# Substitutions in a nanobody against a SprT-like domain-containing protein

The surface covered by the starting nanobody (VHH) ran from the N-terminal loop of the target, a SprT-like domain-containing protein, across a β-strand and onto a nearby helix. It mixed aliphatic side chains with polar groups and accessible backbone.

Target sequence: MNSPVETPYGAKVAFIRSRTAWATLFGEKPAEGVYGLCDWSGDTVCVGVFRGGLQTLCHECVHAALFILDGAGVDVTESNGEPLAYLTDFLFGKGRHALWATRACRPA

Starting nanobody: EVQLVESGGGLVQTGDSLRLSCAASGSTSIPLLSAWFRQAPGKQRELVARVFLDGNTDYADFAKVRFTISRDTAKQTVYLQMSSLRPEDTAVYYCAVIVYADMYWGQGTQVTVSS

Modelled complex:
């Protein structure tokens, strides 16, 4: 299974591009002015980026990392914040790839 | 490119059962979500059922008793088993999936339930 990103904390992360996909997954369409969202679906943190590009992705990756570390009982202030910094960096790279840099599509 | 093809629709009588199938091609990933929608003439498209990545399912109120969504991940196929069909179930039924950050739709299959 390689659609959601695995994390070392047991949680998974999925990236969502469309408001319609988000509405189908969570039952409510994001308002037109909402740039991004972050929420749990089962054991997966879903990061939605609908507008605002990489700036929005960065913002939502901080939320996703905080959700994951809180669920794992990790104190985000420990080690000068390195768990938060590393997890955010990791998620940002994966999200950029999933949303813009490389199509996650099947060969024809 | 992910493509979805629905099949299994047709003309049936009140009380009959049908199983709709939606075969995905162009993806080996298990979808974050798979769903069936329907659109009756003159009405808005509405959710019928969905199955999440973890296997949990959810249904519209009209479908809870009579319809069952399932999937076969090895065949990349999602099903809708419809039982005790009624004329108000007449609609075009669409499958949809969330894969690779995007939502993909099938072309739809017509289900017509006569009295």
């Amino acid at each position: 299974m390689n659609s959601p990103v695995e994390t070392p904390y047991g949680a998974k992360v999925a990236f969502i591009r469309s408001r319609t996909a988000w509405a189908t997954l969570f039952g409510e369409k994001p308002a037109e002015g909402v740039y991004g969202l972050c929420d749990w679906s089962g054991d997966t943190v879903c990061v939605g980026v609908f507008r605002g590009g990489l700036q929005t992705l960065c913002h939502e990756c901080v939320h996703a990392a905080l959700f994951i570390l809180d669920g794992a009982g990790v104190d985000v202030t420990e080690s000068n914040g390195e768990p938060l910094a590393y997890l955010t960096d990791f998620l940002f790279g994966k999200g950029r790839h999933a949303l813009w840099a490389t199509r996650a599509c099947r060969p024809a | 490119e992910v493509q979805l093809v629905e099949s299994g629709g047709g003309l049936v009588q009140t009380g009959d059962s049908l199983r709709l199938s939606c075969a995905a091609s162009g993806s080996t990933s298990i979808p974050l979500l798979s769903a069936w929608f329907r659109q009756a003439p003159g009405k808005q498209r509405e959710l019928v059922a969905r199955v999440f990545l973890d296997g949990n399912t959810d249904y519209a109120d009209f479908a809870k008793v009579r319809f069952t969504i399932s999937r076969d991940t090895a065949k990349q196929t999602v099903y809708l088993q419809m039982s005790s069909l009624r004329p108000e179930d007449t609609a075009v039924y669409y499958c949809a999936v969330i894969v690779y950050a995007d939502m993909y739709w099938g072309q739809g299959t017509q289900v017509t339930v006569s009295s």

Residues were numbered sequentially along each chain, without an antibody numbering scheme. All complexes were modeled, and all binding outcomes were predicted rather than measured. Each design was made from, and compared with, the best sequence so far, called the template. Substitutions always refer to the binder.

## 1. S29N/I98V

In the starting binder, Ser29 of CDR1 grazed target Asn2 and Ser3, while Ile98 of CDR3 rested against target Ala21 in the helix. Following S29N/I98V, predicted binding to the target was greatly reduced.

The variant had no reliable placement on the target, so its contacts could not explain why two modest changes cost so much. The starting sequence remained the template.

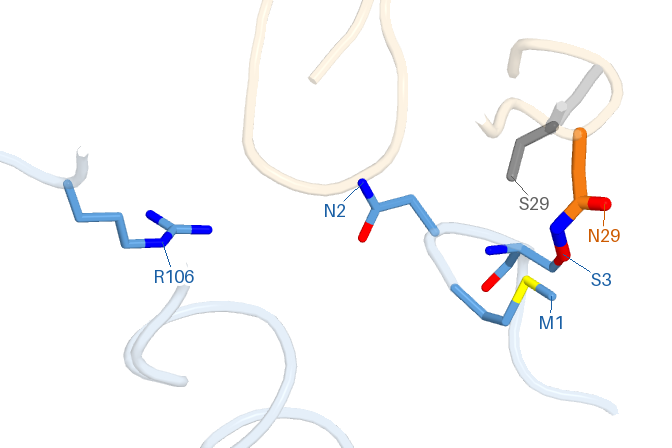
Close-up of S29N near target Met1, Asn2 and Ser3, with the old side chain in gray, the new one in orange and target residues in blue. Throughout, dashed lines are the polar contacts of just the one model drawn; only those that persist from model to model count as bonds in the text.

## 2. Y100E

Binder Tyr100, in CDR3, made only glancing contact with target Ser3, Arg17 and Ala98. The Y100E variant was predicted to bind the target far better.

Glu100 formed a backbone hydrogen bond with target Arg17. The aromatic ring had apparently contributed little, and a flexible, acidic residue may have let the loop settle more easily beside the basic arginine. This design became the template.

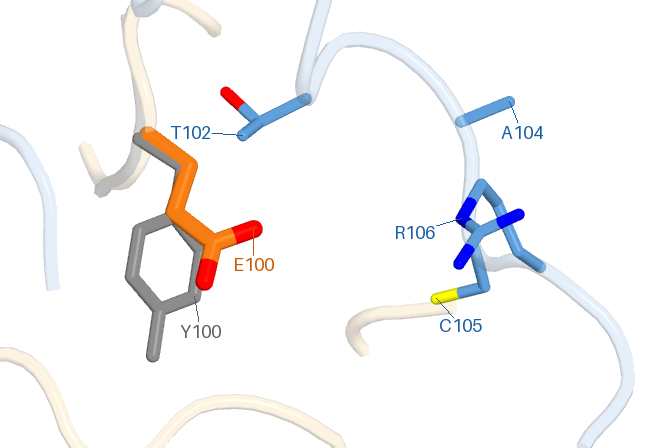
Close-up of Y100E with target Thr102, Ala104, Cys105 and Arg106.

## 3. D54M/E100Y

Binder Asp54, in CDR2, lay at the fringe of the interface by target Gly42, and binder Glu100 held the backbone hydrogen bond with target Arg17. D54M/E100Y was computed to be highly unfavorable for binding.

No convincing complex emerged. Restoring tyrosine undid the previous gain and probably accounted for much of the loss, leaving the effect of Met54 unknown. The template kept Asp54 and Glu100.

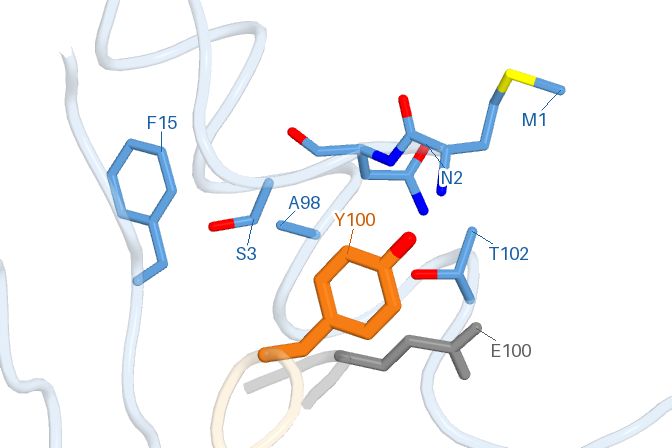
E100Y, superposed on the template's pose, with target Ser3, Phe15, Ala98 and Thr102.

## 4. L32I/L33S/M103H

In CDR1, binder Leu32 nestled among target Ala14, Ile16, Leu25 and Cys46, and binder Leu33 lay against target Thr24 and Leu25. Met103 of CDR3 covered Thr20, Ala21 and Thr24 on the target helix. According to the prediction, L32I/L33S/M103H made the binder much worse at holding the target.

The model could not place the variant with confidence. Isoleucine moved a branch point, while serine and histidine brought polar groups to greasy contacts. Any of these could have disturbed the packing, and none was carried forward.

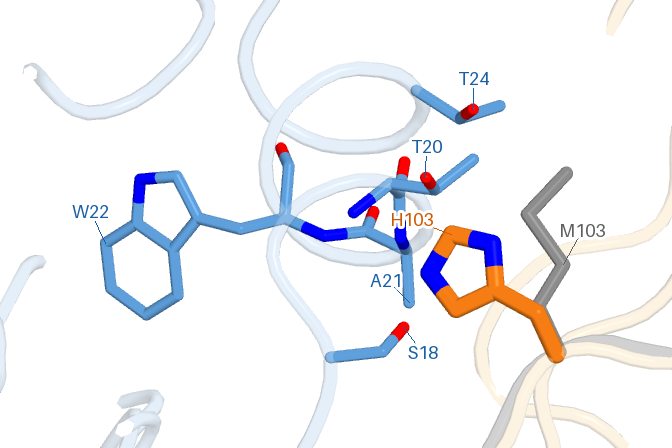
M103H, overlaid on the template's pose, with target Thr20, Ala21 and Thr24.

## 5. L32F/A101N

Binder Leu32 occupied the hydrophobic patch around target Ile16 and Leu25, and Ala101 of CDR3 shared a main-chain hydrogen bond with target Arg17. Following L32F/A101N, modeled binding fell sharply.

The binding orientation became uncertain. A phenyl ring may have been too bulky for the patch, although asparagine could also have unsettled CDR3. The template was unchanged.

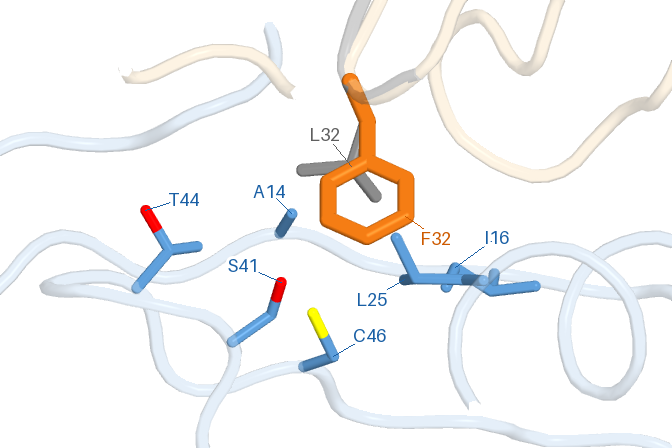
L32F, laid onto the template's pose, among target Ala14, Ile16, Leu25 and Cys46.

## 6. S29D/I98D

Binder Ser29 only brushed target Ser3, whereas binder Ile98 made a nonpolar contact with target Ala21. The S29D/I98D variant was expected to bind much more weakly.

It found no dependable pose and was dropped. Burying a carboxylate against an alanine methyl group costs hydration without supplying a partner, which made Asp98 a plausible cause, though it was not tested alone.

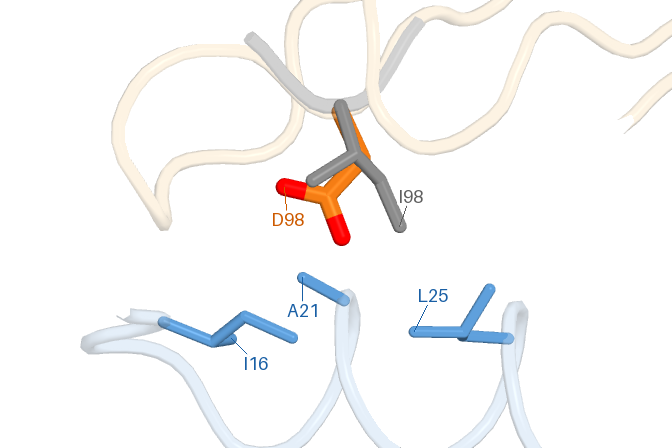
I98D, superposed on the template's pose, with target Ile16, Ala21 and Leu25.

## 7. I98L

This substitution exchanged binder Ile98, which sat against target Ala21, for its isomer. I98L was predicted to be unfavorable for binding.

Leu98 kept Ala21 and also reached target Ile16 and Leu25, but binder Met103 lost its contact with target Thr20. Moving the branch outward may have shifted the neighboring CDR3 packing, so wider contact at one position did not improve the whole. Ile98 stayed in the template.

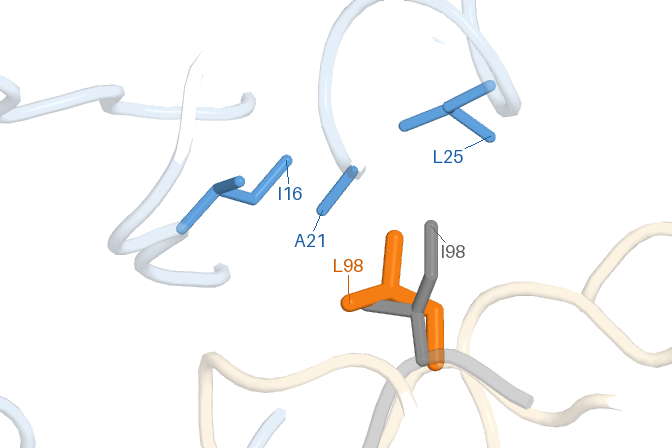
Close-up of I98L with target Ile16, Ala21 and Leu25.

## 8. S29E/L32F/I98L

Binder Ser29 skimmed target Ser3, binder Leu32 contacted target Ala14, Ile16, Leu25 and Cys46, and binder Ile98 met target Ala21. In the prediction, S29E/L32F/I98L left the binder far less able to hold the target.

No well-defined complex was obtained, and the design was set aside. Leu98 had already been detrimental alone, and Phe32 had appeared in another large loss, so little could be concluded about Glu29.

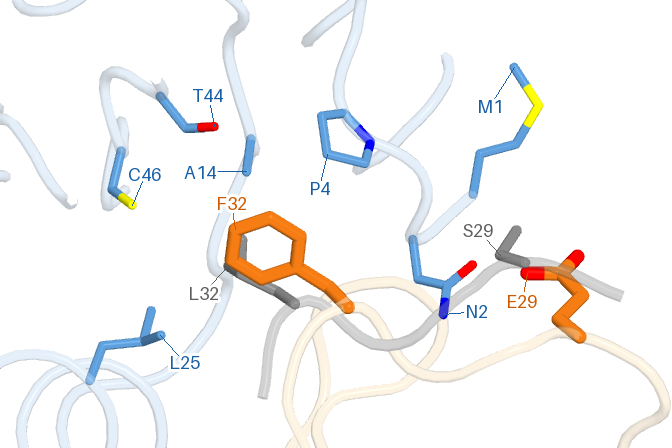
Close-up of L32F and S29E with target Asn2, Pro4, Ala14, Leu25 and Cys46.

## 9. L32Y

Here binder Leu32 alone was replaced, in its seat among target Ala14, Ile16, Leu25 and Cys46. Following L32Y, predicted binding was greatly reduced.

Tyr32 still touched Ala14 and Ile16 and gained target Pro4, but it gave up Leu25 and Cys46. The long, flat ring seemed unable to fill the space as leucine had, consistent with both Phe32 designs. Leucine was retained.

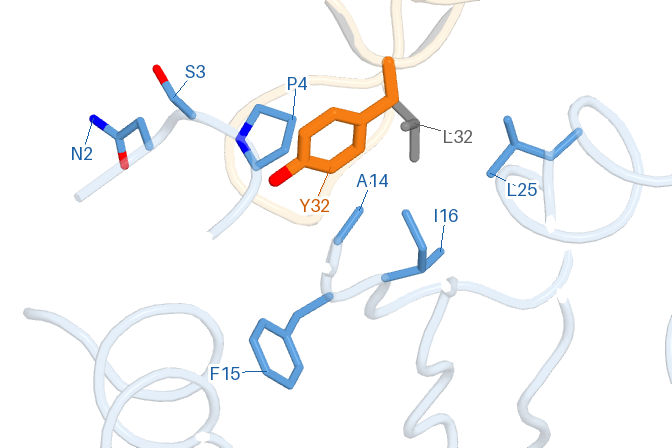
Close-up of L32Y with target Pro4, Ala14, Ile16 and Leu25.

## 10. A101P/M103L

Binder Ala101 was hydrogen-bonded, backbone to backbone, to target Arg17, and binder Met103 spanned target Thr20, Ala21 and Thr24. The A101P/M103L variant was computed to bind the target better.

Pro101 preserved the hydrogen bond and added packing against target Ile16, Arg17 and Leu99. Leu103 kept Thr20 and Ala21 but not Thr24. Binder Glu100 also gained contact with target Ala14 and a hydrogen bond to the backbone of target Phe15.

Proline restricts the main chain while leaving its carbonyl free to accept a hydrogen bond, so it may have held CDR3 in a suitable shape. Leucine offered a less flexible hydrophobic cover for the helix. Their contributions could not be separated, and both entered the template.

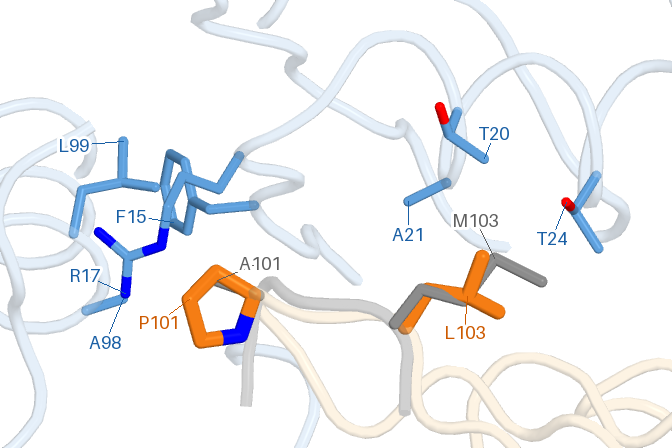
Close-up of A101P and M103L with target Phe15, Arg17, Thr20, Ala21 and Leu99.

## 11. T28I/L103R

Thr28 of CDR1 made slight contact with target Met1, and binder Leu103 lay on target Thr20 and Ala21. T28I/L103R was strongly unfavorable for predicted binding.

The variant lacked a credible docking position and was discarded. Arginine placed a long, charged side chain over a small, uncharged stretch of helix, a likelier source of trouble than the peripheral Ile28.

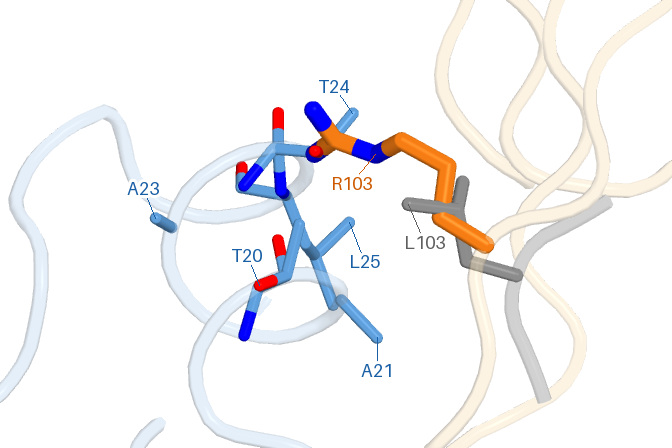
L103R, overlaid on the template's pose, with target Thr20, Ala21 and Thr24.

## 12. I30N/I98V

Ile30 of CDR1 had no persistent contact with the target, while binder Ile98 now touched target Ala21 and Leu25. According to the prediction, I30N/I98V made the binder no better or worse at holding the target.

Asn30 grazed target Ser3 and Pro4, and the shorter Val98 packed against target Thr24 instead of its former partners. Binder Ser29, Leu32 and Glu100 picked up target Ser3, Thr44 and Ala98, respectively. However, Glu100 lost target Ala14, and binder Pro101 lost target Ile16 and Leu99. Gains and losses apparently balanced, and the template was not replaced.

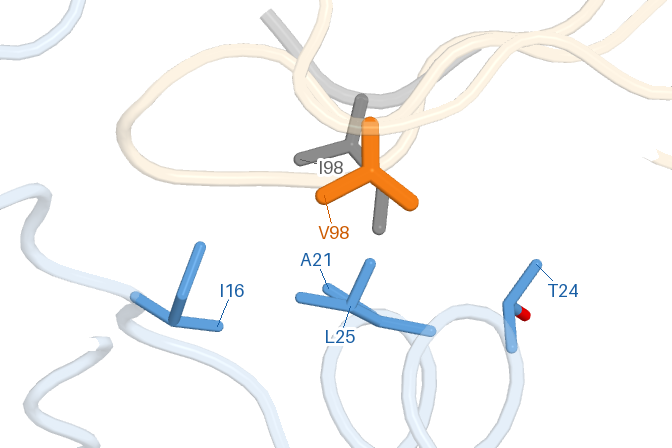
Close-up of I98V with target Ile16, Ala21, Thr24 and Leu25.

## 13. S27T/L103N

Ser27 of CDR1 lightly touched target Met1, and binder Leu103 covered target Thr20 and Ala21. Following S27T/L103N, computed binding dropped steeply.

Thr27 made no lasting contact. Asn103 kept Ala21 and hydrogen-bonded to target Ser18 but lost Thr20, while binder Ile98 gained target Thr24. The new hydrogen bond probably did not repay the loss of nonpolar cover, in line with the His103 and Arg103 designs, although each carried other substitutions. Neither change was kept.

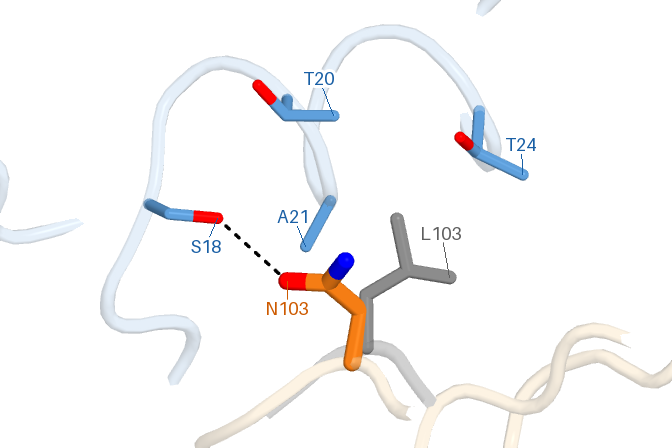
Close-up of L103N with target Ser18, Thr20, Ala21 and Thr24.

## 14. L33N

Binder Leu33 rested on Thr24 and Leu25 of the target helix. The L33N variant was predicted to bind far worse.

This single change left the binder without a trustworthy pose. Asparagine is close to leucine in size and shape, so the loss most likely came from putting a polar amide on a hydrophobic contact. Leu33 remained in the template.

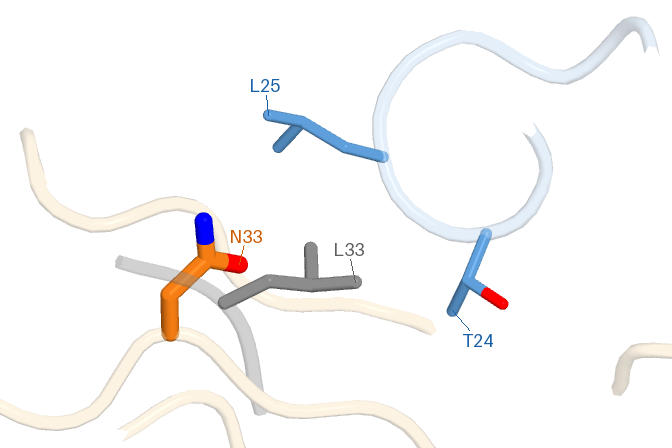
L33N, laid onto the template's pose, with target Thr24 and Leu25.

## 15. T28Y

Binder Thr28 sat at the edge of the interface, just reaching target Met1. T28Y was roughly neutral for modeled binding.

Tyr28 likewise only grazed Met1, and binder Leu32 lost its contact with target Leu25. The position seemed open enough to accept a large ring without gaining from it. The template kept threonine.

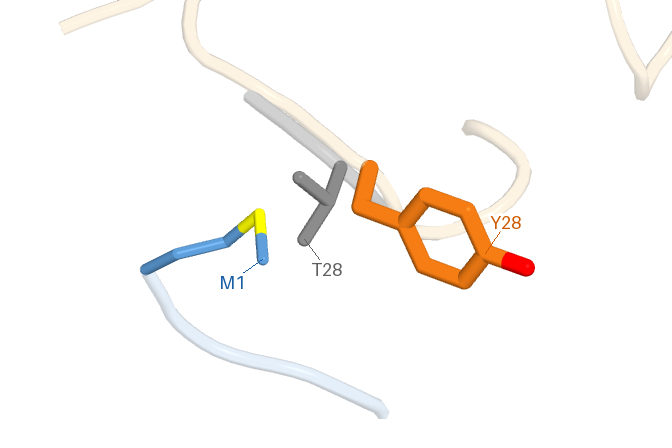
Close-up of T28Y with target Met1.

## 16. L33V/P101L

Binder Leu33 contacted target Thr24 and Leu25. Binder Pro101 packed against target Ile16, Arg17 and Leu99 and shared the main-chain hydrogen bond with Arg17. By the prediction, L33V/P101L made the binder much poorer at holding the target.

Val33 kept both partners. Leu101 retained the hydrogen bond and traded Ile16 for target Phe15 and Ala98. Binder Ser29 and Asp102 gained hydrogen bonds to target Ser3 and Ser18, respectively, and binder Ile98 reached target Thr24. Binder Glu100, however, lost its contact with target Ala14 and its hydrogen bond to Phe15.

These contacts did not readily explain so large a loss. Looser packing by valine or a more mobile CDR3 may have contributed. The design was not adopted.

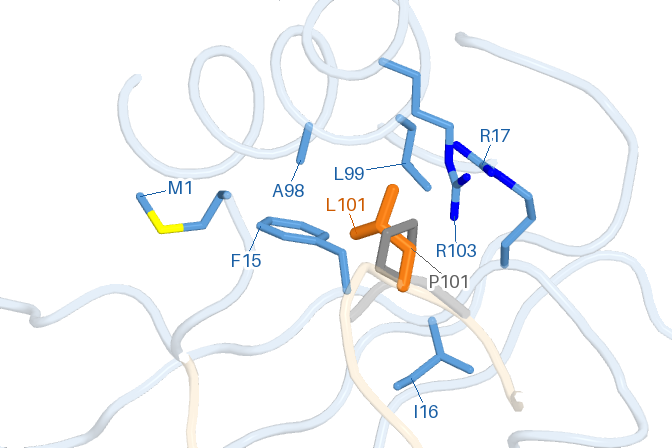
Close-up of P101L with target Phe15, Ile16, Arg17, Ala98 and Leu99.

## 17. S29N/I98V/V99A

Binder Ser29 brushed target Met1, Asn2 and Ser3, binder Ile98 touched target Ala21 and Leu25, and Val99 of CDR3 had no regular partner on the target. Following S29N/I98V/V99A, predicted binding was enhanced.

Asn29 packed against target Ser3 and hydrogen-bonded to its backbone. Binder Ile30 added a main-chain hydrogen bond to Ser3, and binder Glu100 bonded to the same residue. Val98 moved to target Thr24, Ala99 stayed clear of the target, and binder Leu32 gained target Thr44. As in design 12, Glu100 lost target Ala14, and Pro101 lost target Ile16 and Leu99.

A firmer hold on the target's N-terminal loop was the likely benefit. S29N/I98V had fared very badly in design 1, so its effect appeared to depend on Ala99, the intervening CDR3 substitutions, or both. This design became the template.

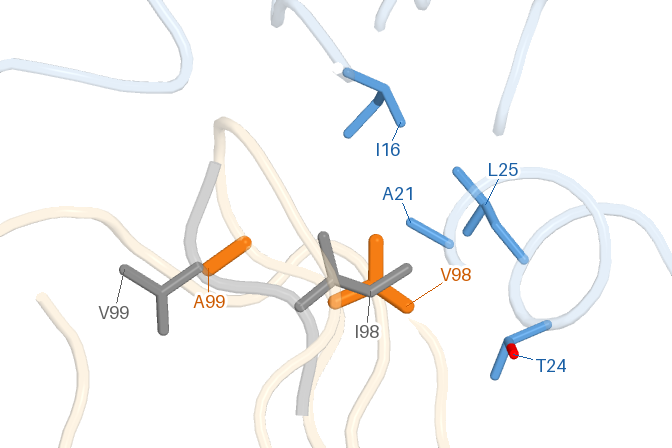
Close-up of I98V and V99A with target Ile16, Ala21, Thr24 and Leu25.

## What the predictions favored

Design 17 was the best overall. It carried S29N/I98V/V99A/Y100E/A101P/M103L, had a confidently modeled interface, and was predicted to bind far better than the starting nanobody.

Final nanobody: EVQLVESGGGLVQTGDSLRLSCAASGSTNIPLLSAWFRQAPGKQRELVARVFLDGNTDYADFAKVRFTISRDTAKQTVYLQMSSLRPEDTAVYYCAVVAEPDLYWGQGTQVTVSS

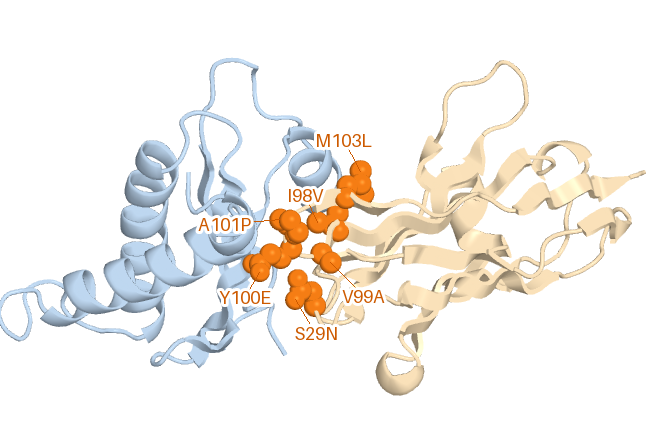
The final complex, with the target in pale blue, the binder in pale orange and side chains that differ from the start as orange spheres.

At the center, the predictions favored leucine at binder positions 32 and 33. Leu32 fitted among target Ala14, Ile16, Leu25, Thr44 and Cys46, while Leu33 covered target Thr24 and Leu25. The target helix also suited leucine at binder position 103 and a β-branched isoleucine or valine at 98. Binder Phe37, Arg50, Phe52 and Leu53 supported the interface but were never varied.

Around that core, the predictions favored polar contacts, many involving the target's backbone. Glutamate at binder position 100 gave the clearest single gain and ultimately bonded to target Ser3 and Phe15. Pro101 held target Arg17, and binder Asp102 bonded to target Ser18. Asn29 and the main chain of Ile30 secured target Ser3, though Asn29 was favored only alongside the remodeled CDR3.

The clearest changes to avoid were tyrosine at binder positions 32 and 100, asparagine at 33 and leucine at 98. Phenylalanine at 32 and polar or charged residues at 98 and 103 also looked unsuitable, but were tested only in combination. Overall, the models favored closely fitting aliphatic side chains on the hydrophobic patch, with hydrogen bonds around its rim.